Designing a nanobody against a bacterial single-stranded DNA-binding protein

The target is a bacterial single-stranded DNA-binding protein, or possibly one domain of it: MRTVNKVILIGNITRDPAIKTTENGKKVALFTIATNRYYKTAEGEQKSESEFTNCVAWGNLAERCEQFLTKGKLVYAEGRLKTRIIDKED

The starting nanobody, numbered sequentially along its chain, is: QVQLVESGGGLVQAGGSLRLSCGASGTGGLLYEMGWYRQASGKQRELVASINAFDTIKYADSVKGRFTISRDNAKNTVYLQMNSLKPEDTAVYYCKALYDDEDSSSSYWGQGTQVTVSS

Modelled complex:
Amino acid sequence: MRTVNKVILIGNITRDPAIKTTENGKKVALFTIATNRYYKTAEGEQKSESEFTNCVAWGNLAERCEQFLTKGKLVYAEGRLKTRIIDKED
Amino acid sequence: QVQLVESGGGLVQAGGSLRLSCGASGTGGLLYEMGWYRQASGKQRELVASINAFDTIKYADSVKGRFTISRDNAKNTVYLQMNSLKPEDTAVYYCKALYDDEDSSSSYWGQGTQVTVSS
Repeated sequence: MRTVNKVILIGNITRDPAIKTTENGKKVALFTIATNRYYKTAEGEQKSESEFTNCVAWGNLAERCEQFLTKGKLVYAEGRLKTRIIDKED
Repeated sequence: QVQLVESGGGLVQAGGSLRLSCGASGTGGLLYEMGWYRQASGKQRELVASINAFDTIKYADSVKGRFTISRDNAKNTVYLQMNSLKPEDTAVYYCKALYDDEDSSSSYWGQGTQVTVSS
């Protein structure tokens, strides 16, 4: 059975991407995207909320991130969620 | 194969300090997270501190304010500065590294280093 794991973000890069190269020569870019939402409280007060999403780009996409992304830039990102589980040993 | 080598353990009096080091070597993908776990005799292994590639740091409540995790990215090395040590901190301390590649993740453990805090 197929499922869907897709994330779409438009937001601002919080800092210059960190660029790394694995031992296999594959480029990796690490960056964080800030997104905002706006809402009203029950009392009518206008509020905003920021969400920060850590992103990893691999290969040719990482090279483009290195070339074009800097702190503050508005970006469109499309990817998948990846959750990391802490191993437990008994 | 990724190998983790811990050092810096030993015997110290209560109130003292120790600094643990863990160096990672070998073939791997992106070194995403490194951290320290400890296991006291007869207890389960527990997280002490971790730091990830985005500089997010976690500490166990029992060590906050006393222990500091840091890293040297050029050496793939993580450090644990342990101050104001208590007998309750006595345990084997293990280094853990989490590596990502594009499709999967892998975890690796060191062999452990003994820390003993005497009264």

Every structure and binding effect described here is a computational prediction, not a measurement.

Does the G28A+L98V+D100P design bind the target less well than its parent, the starting nanobody? Yes, far less well by prediction, with no reliable pose. In the parent, D100 in CDR3 forms salt bridges with the target's K82 and R84 and rests against its W58, while L98 lies against that same R84. Proline cannot supply the negative charge and also restricts the backbone. That is a plausible cause, though the three replacements cannot be separated.

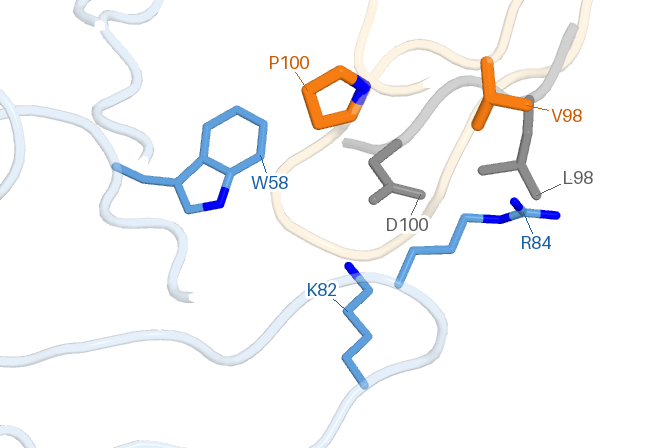
D100P and L98V beside the target's W58, K82 and R84, with old side chains gray, new ones orange and target residues blue. Here and below, any dashes link polar atoms that lie close in one sampled model; the text goes by what most predictions agree on, which may be fewer bonds.

True or false: L30V+D55S+E102K would cost the binder some of its binding. True, the predicted loss is large. V30 in CDR1 still meets the target's V28 and W58, and S55 gives up only a faint contact with its R15. E102K, however, removes a salt bridge to the target's K26 and substitutes a like charge, which makes it the likeliest culprit.

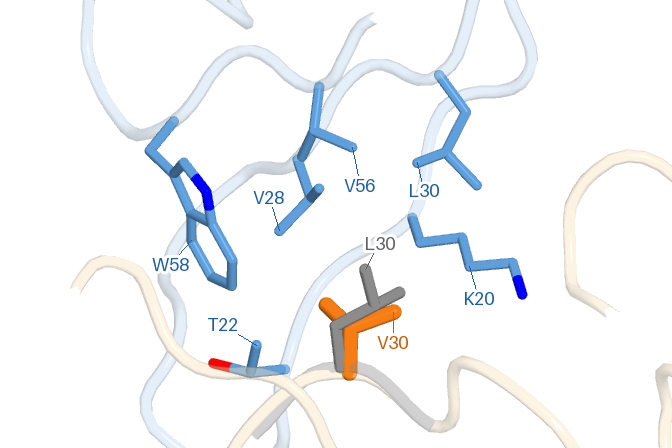
L30V with the target's V28, L30 and W58.

Is G26I+L98P an upgrade or a downgrade? A steep predicted downgrade, again without a dependable pose. The parent's G26 only grazes the target's E23, whereas L98 leans on its R84. Proline removes a backbone hydrogen-bond donor and may distort the base of CDR3, although replacing a flexible glycine with branched isoleucine could also matter.

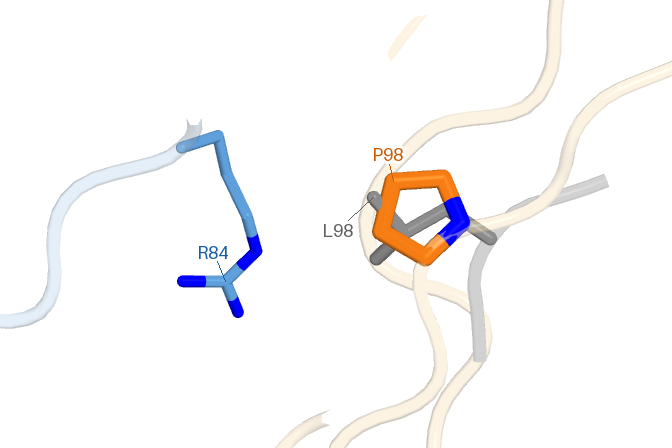
L98P beside the target's R84.

Does G29A+D101S sacrifice binding strength? No, predicted strength is about the same, and the parent stays. A29 brushes the target's T22 as glycine did. S101 keeps the hydrogen bond to the target's K82, because that bond uses the binder's backbone, so the aspartate side chain appears dispensable.

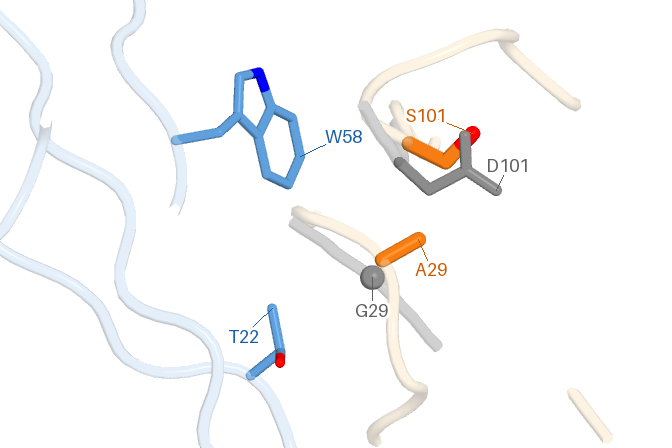
D101S and G29A with the target's T22 and W58.

Should we expect T27K+G28L to leave binding intact, or change it? Expect it to remain roughly intact. K27 trades threonine's hydrogen bond to the target's E23 for simple contact, with no salt bridge despite the opposite charges. L28 scarcely reaches the same glutamate. This part of CDR1 seems to accept larger side chains without profiting from them.

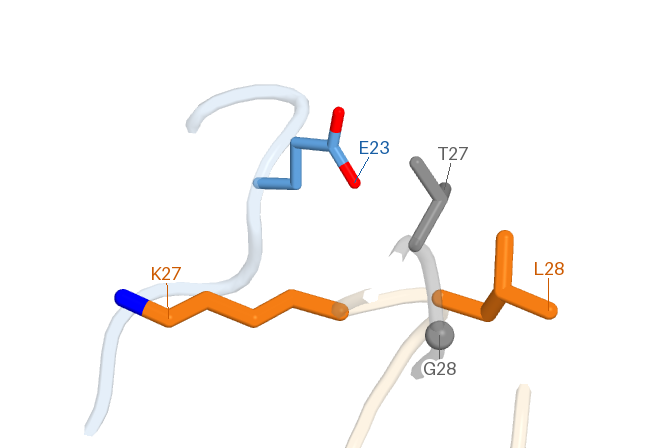
T27K and G28L near the target's E23.

Could F54N+E102W raise affinity? No, predicted affinity falls sharply, and no trustworthy pose emerges. In the parent, F54 in CDR2 covers the target's L30, F31, N54 and V56 on its strands. Small, polar asparagine is a poor substitute for that greasy ring, and tryptophan cannot reproduce the salt bridge from E102 to the target's K26. Either loss could be responsible.

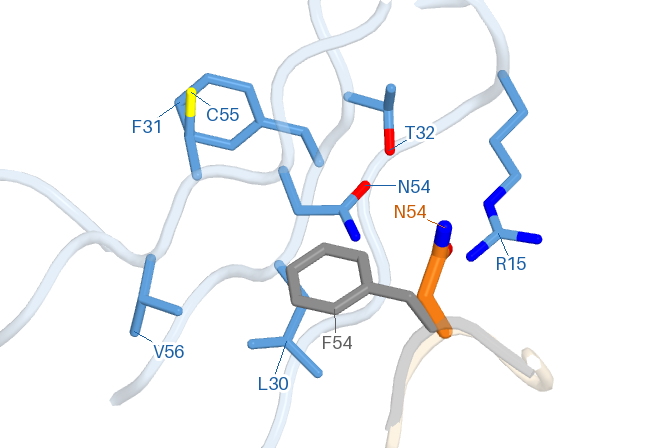
F54N, laid onto the parent's pose, with the target's L30, F31, N54 and V56.

Does T27Y+D101L bind less well than the parent? No, it is predicted to bind about as well, and is not kept. Y27 still hydrogen-bonds to the target's E23, now through the backbone, and L101 retains the backbone bond to its K82. Main-chain bonds can survive very different side chains.

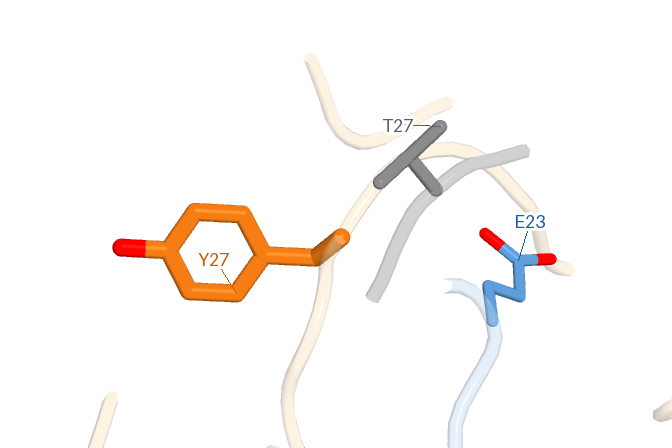
T27Y beside the target's E23.

True or false: E33Y+S107R would cost some binding. False, predicted binding improves, and this design becomes the parent. Neither old side chain had a steady contact. Now Y33 in CDR1 lies against the target's I86, while R107 in CDR3 hydrogen-bonds to the backbone of its I85 and rests on its K88. The framework's Y37 also gains contact with the target's D87. Engaging this additional loop apparently outweighs the like charges of R107 and the target's K88, and the lost contact between L98 and the target's R84.

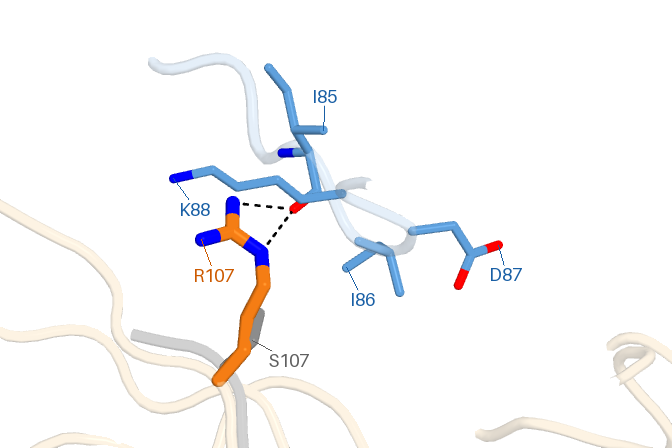
S107R with the target's I85, I86, D87 and K88.

Is L98S+S105R an upgrade or a downgrade? A predicted downgrade. L98 lies against the target's I86 in this parent, and serine loses that hydrophobic contact. R105 brings a positive charge close to the target's R84. Hydrogen bonds from Y37 and K96 to the target's D87 and I86 also disappear, suggesting a looser hold on that loop.

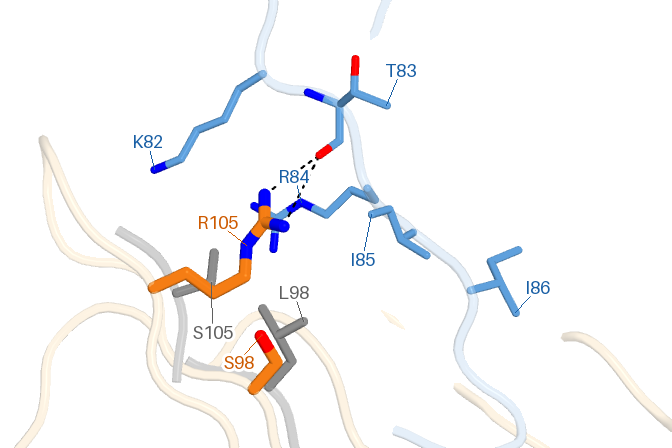
S105R and L98S with the target's K82, R84 and I86.

Does D101G+S104R sacrifice binding strength? No, modelled strength is essentially preserved, and the parent stays. Even glycine maintains the backbone bond from position 101 to the target's K82. R104 only skims that lysine, as serine did, which may be why the added positive charge is tolerated.

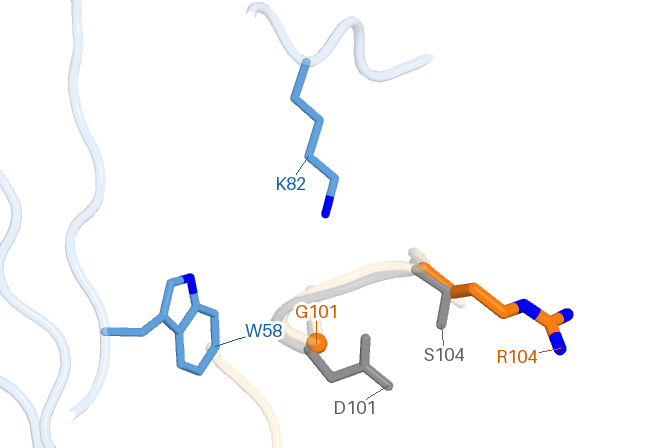
D101G and S104R with the target's W58 and K82.

Should we expect F54G+D55S+D103L to leave binding intact, or change it? Expect a large change for the worse. Glycine gives up all the contacts of F54, and S55 loses the salt bridge that D55 makes with the target's R15 in this parent. Position 103 stays peripheral. The pose shifts, and the binder's L30 and Y33 lose hydrophobic contacts too, as might happen if F54 anchors the whole arrangement.

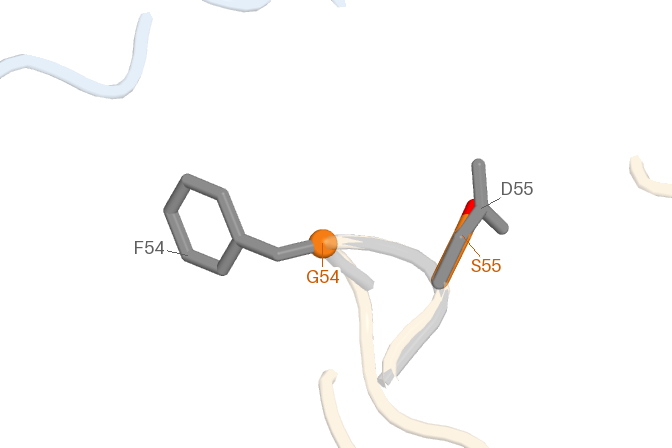
F54G and D55S, with the old binder laid onto the new pose and no target residue near enough to draw.

Could Y32W+D55N raise affinity? Probably not, since predicted affinity stays level, and the design is set aside. W32 lies against the target's R84 as tyrosine did, a typical pairing of an aromatic ring with arginine. N55 loses the salt bridge to the target's R15 without an evident penalty, so that bridge seems to matter little, unless tryptophan compensates.

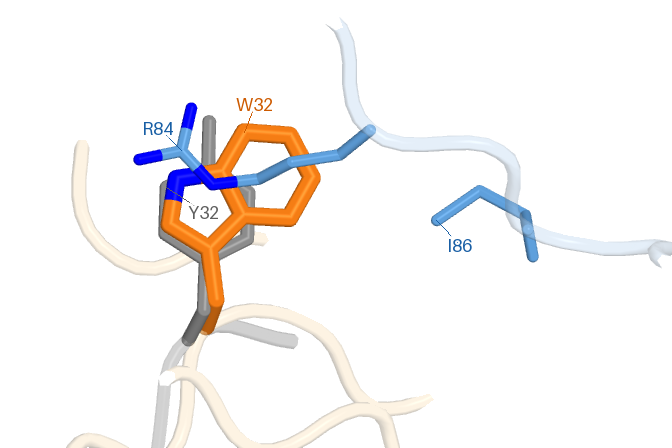
Y32W with the target's R84 and I86.

Does G26P+L30F+D101Y bind less well than the parent? No, it is predicted to bind better, and it becomes the new parent. F30 keeps leucine's contacts with the target's V28, L30 and W58 and extends to its K20 and V56. P26 settles against the target's E23, which glycine only grazed, and Y101 retains the backbone bond to its K82. Fuller coverage of the hydrophobic patch is an attractive explanation, but the credit belongs to the three together.

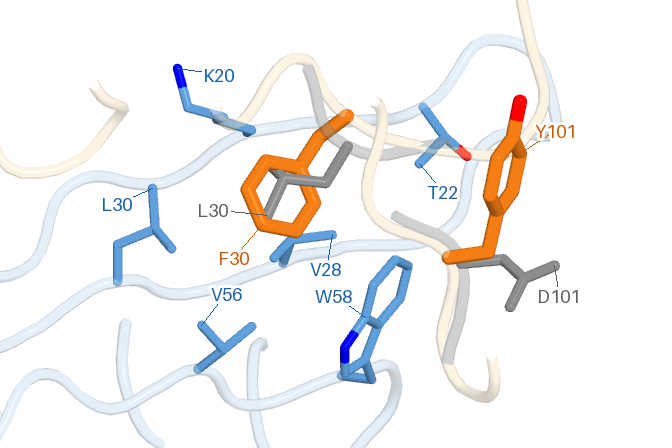
L30F and D101Y with the target's K20, V28, L30, V56 and W58.

True or false: G29S+F54W+R107A would cost some binding. True, and a great deal by prediction. A107 loses arginine's hydrogen bond to the target's I85 and its contacts with the target's I86 and K88. S29 remains marginal. W54 covers the same residues as phenylalanine, exchanging a backbone bond with the target's R15 for bonds to the backbone of its F31 and C55. The contacts point toward the missing arginine, though the larger ring may also fit less comfortably.

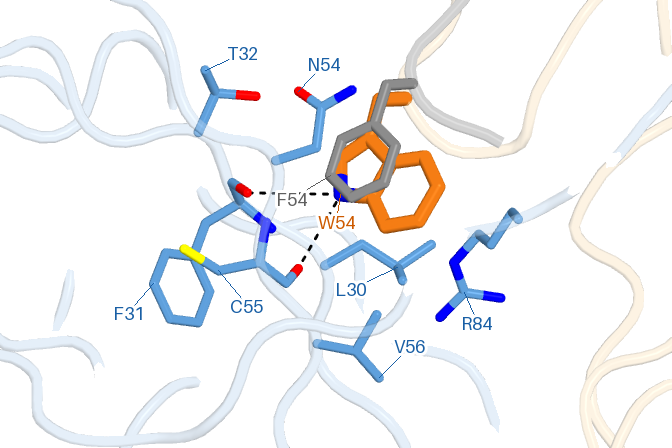
F54W with the target's L30, F31, N54, C55 and V56.

Is G29S+D100E an upgrade or a downgrade? A predicted upgrade, and it is carried forward as the parent. E100 keeps both salt bridges to the target's K82 and R84, while S29 only brushes its K20. Nearby, T27 and G28 gain backbone hydrogen bonds to the target's K20 and E23 respectively, although T27 loses its bond to that glutamate. Glutamate's longer reach or a resettled CDR1 may help, but the contacts do not clearly explain the gain.

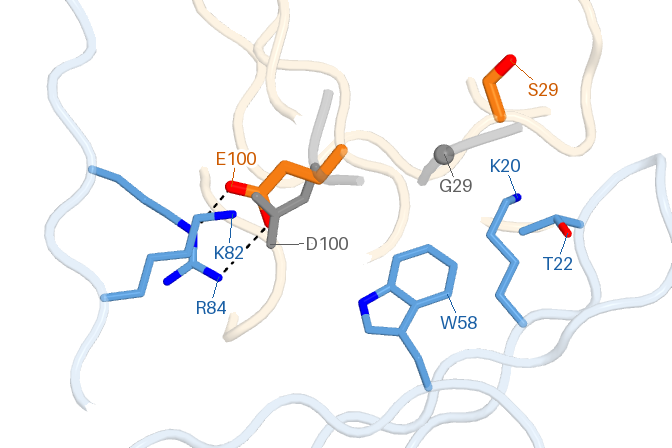
D100E and G29S with the target's K20, K82 and R84.

Does F30W+D55Q+K96Y sacrifice binding strength? Yes, predicted strength drops heavily. W30 touches the same residues as phenylalanine, and Q55 loses only a faint contact. K96, at the base of CDR3, had a salt bridge to the target's D87 and a hydrogen bond to the backbone of its I86. Tyrosine makes neither, so this is the most visible damage, though not an isolated cause.

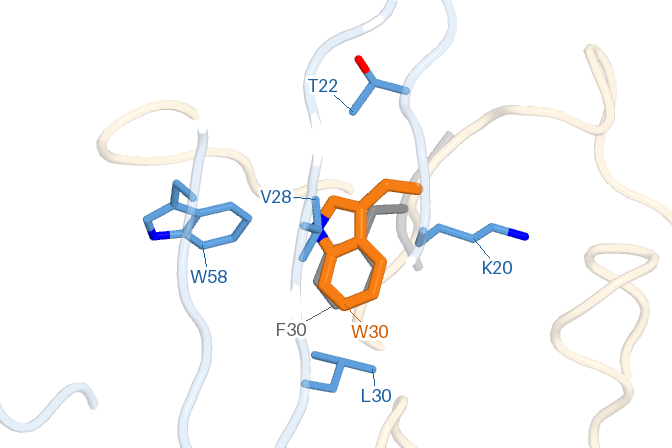
F30W with the target's K20, V28, L30 and W58.

Should we expect F30L+Y33F to leave binding intact, or change it? Expect a change for the worse. Leucine no longer reaches the target's L30, consistent with a ring filling this patch better. F33 still rests on the target's I86, so any cost of removing the tyrosine hydroxyl is not evident from its contacts.

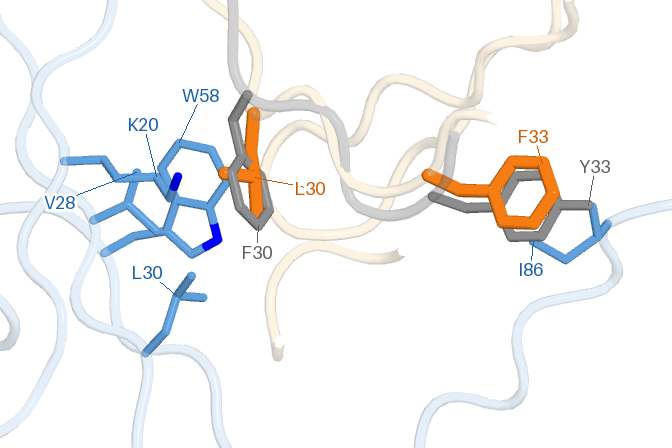
F30L and Y33F with the target's V28, L30, W58 and I86.

Could Y33F+F54M raise affinity? No, it likely lowers the modelled affinity. F33 again keeps its contact with the target's I86. M54 holds on to the target's L30 and N54 but loses its F31, C55 and V56, suggesting that a flexible chain covers this surface less well than a flat ring. Y33F is shared with the previous design, however, and may contribute to both losses.

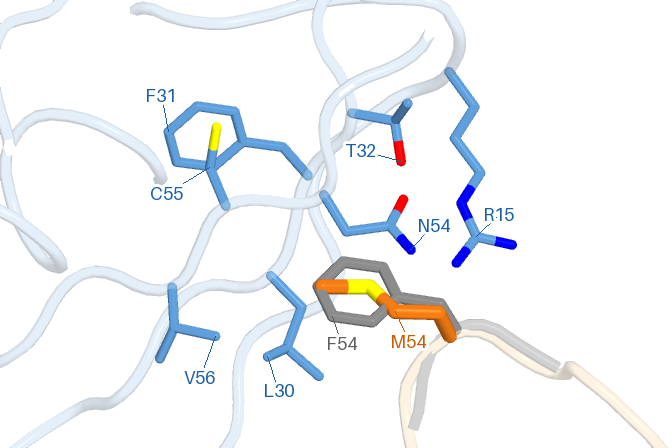
F54M with the target's L30, F31, N54, C55 and V56.

Does S29N+F54Y bind less well than the parent? Yes, much less well by prediction. Y54 gains hydrogen bonds with the target's R15 and C55 but loses contact with its F31 and V56. N29 now meets the target's E23, and the backbone bonds of CDR1 rearrange. The hydroxyl may displace the ring, or asparagine may disturb its loop; either way, the new hydrogen bonds do not rescue the design.

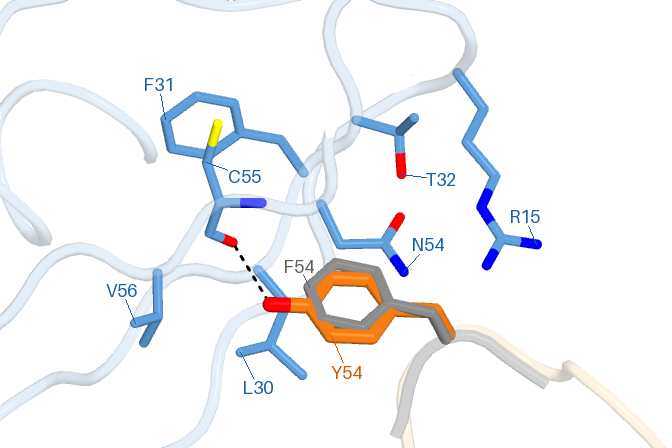
F54Y with the target's R15, L30, F31, C55 and V56.

The best design overall carries G26P+G29S+L30F+E33Y+D100E+D101Y+S107R. It is predicted to bind far better than the starting nanobody, with a confidently modelled interface.

Its sequence is: QVQLVESGGGLVQAGGSLRLSCGASPTGSFLYYMGWYRQASGKQRELVASINAFDTIKYADSVKGRFTISRDNAKNTVYLQMNSLKPEDTAVYYCKALYEYEDSSSRYWGQGTQVTVSS

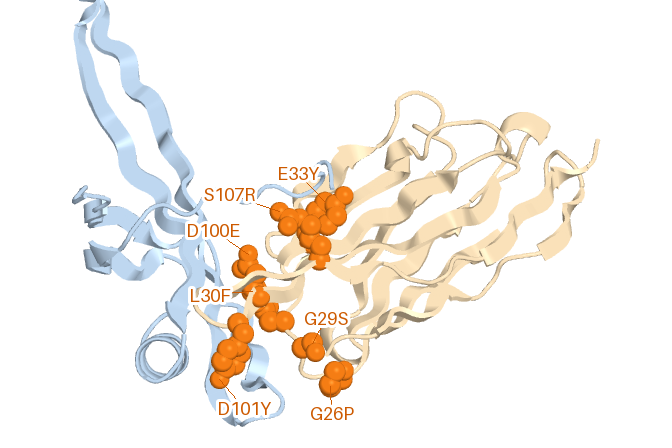
The whole final complex, with the target pale blue, the binder pale orange and the side chains that differ from the start as orange spheres.

What, then, does this target want from a binder? On its strands, the predictions favor two phenylalanines: F30 over the target's K20, V28, L30 and W58, and F54 over its L30, F31 and N54 to V56. Every design that replaces F54 fares worse, though each carries other replacements too.

Around the target's positive residues, the predictions favor acids in CDR3: E100 for its K82 and R84, and E102 for its K26, with the aromatic Y32 also against that arginine. Along the target's loop from I85 to K88, they favor Y33 and L98 for hydrophobic contact, K96 to pair with the target's D87, and R107 to reach the loop's backbone. Positions 27 to 29, 55, 101 and 104 appear more permissive, although Y101 ends up against the target's N24, K26 and W58.

The predictions argue against proline at 98 or 100, positive charge at 102 or 105, and giving up K96 or R107. They also give no support to trading either phenylalanine for a bulkier ring or for extra hydrogen bonds.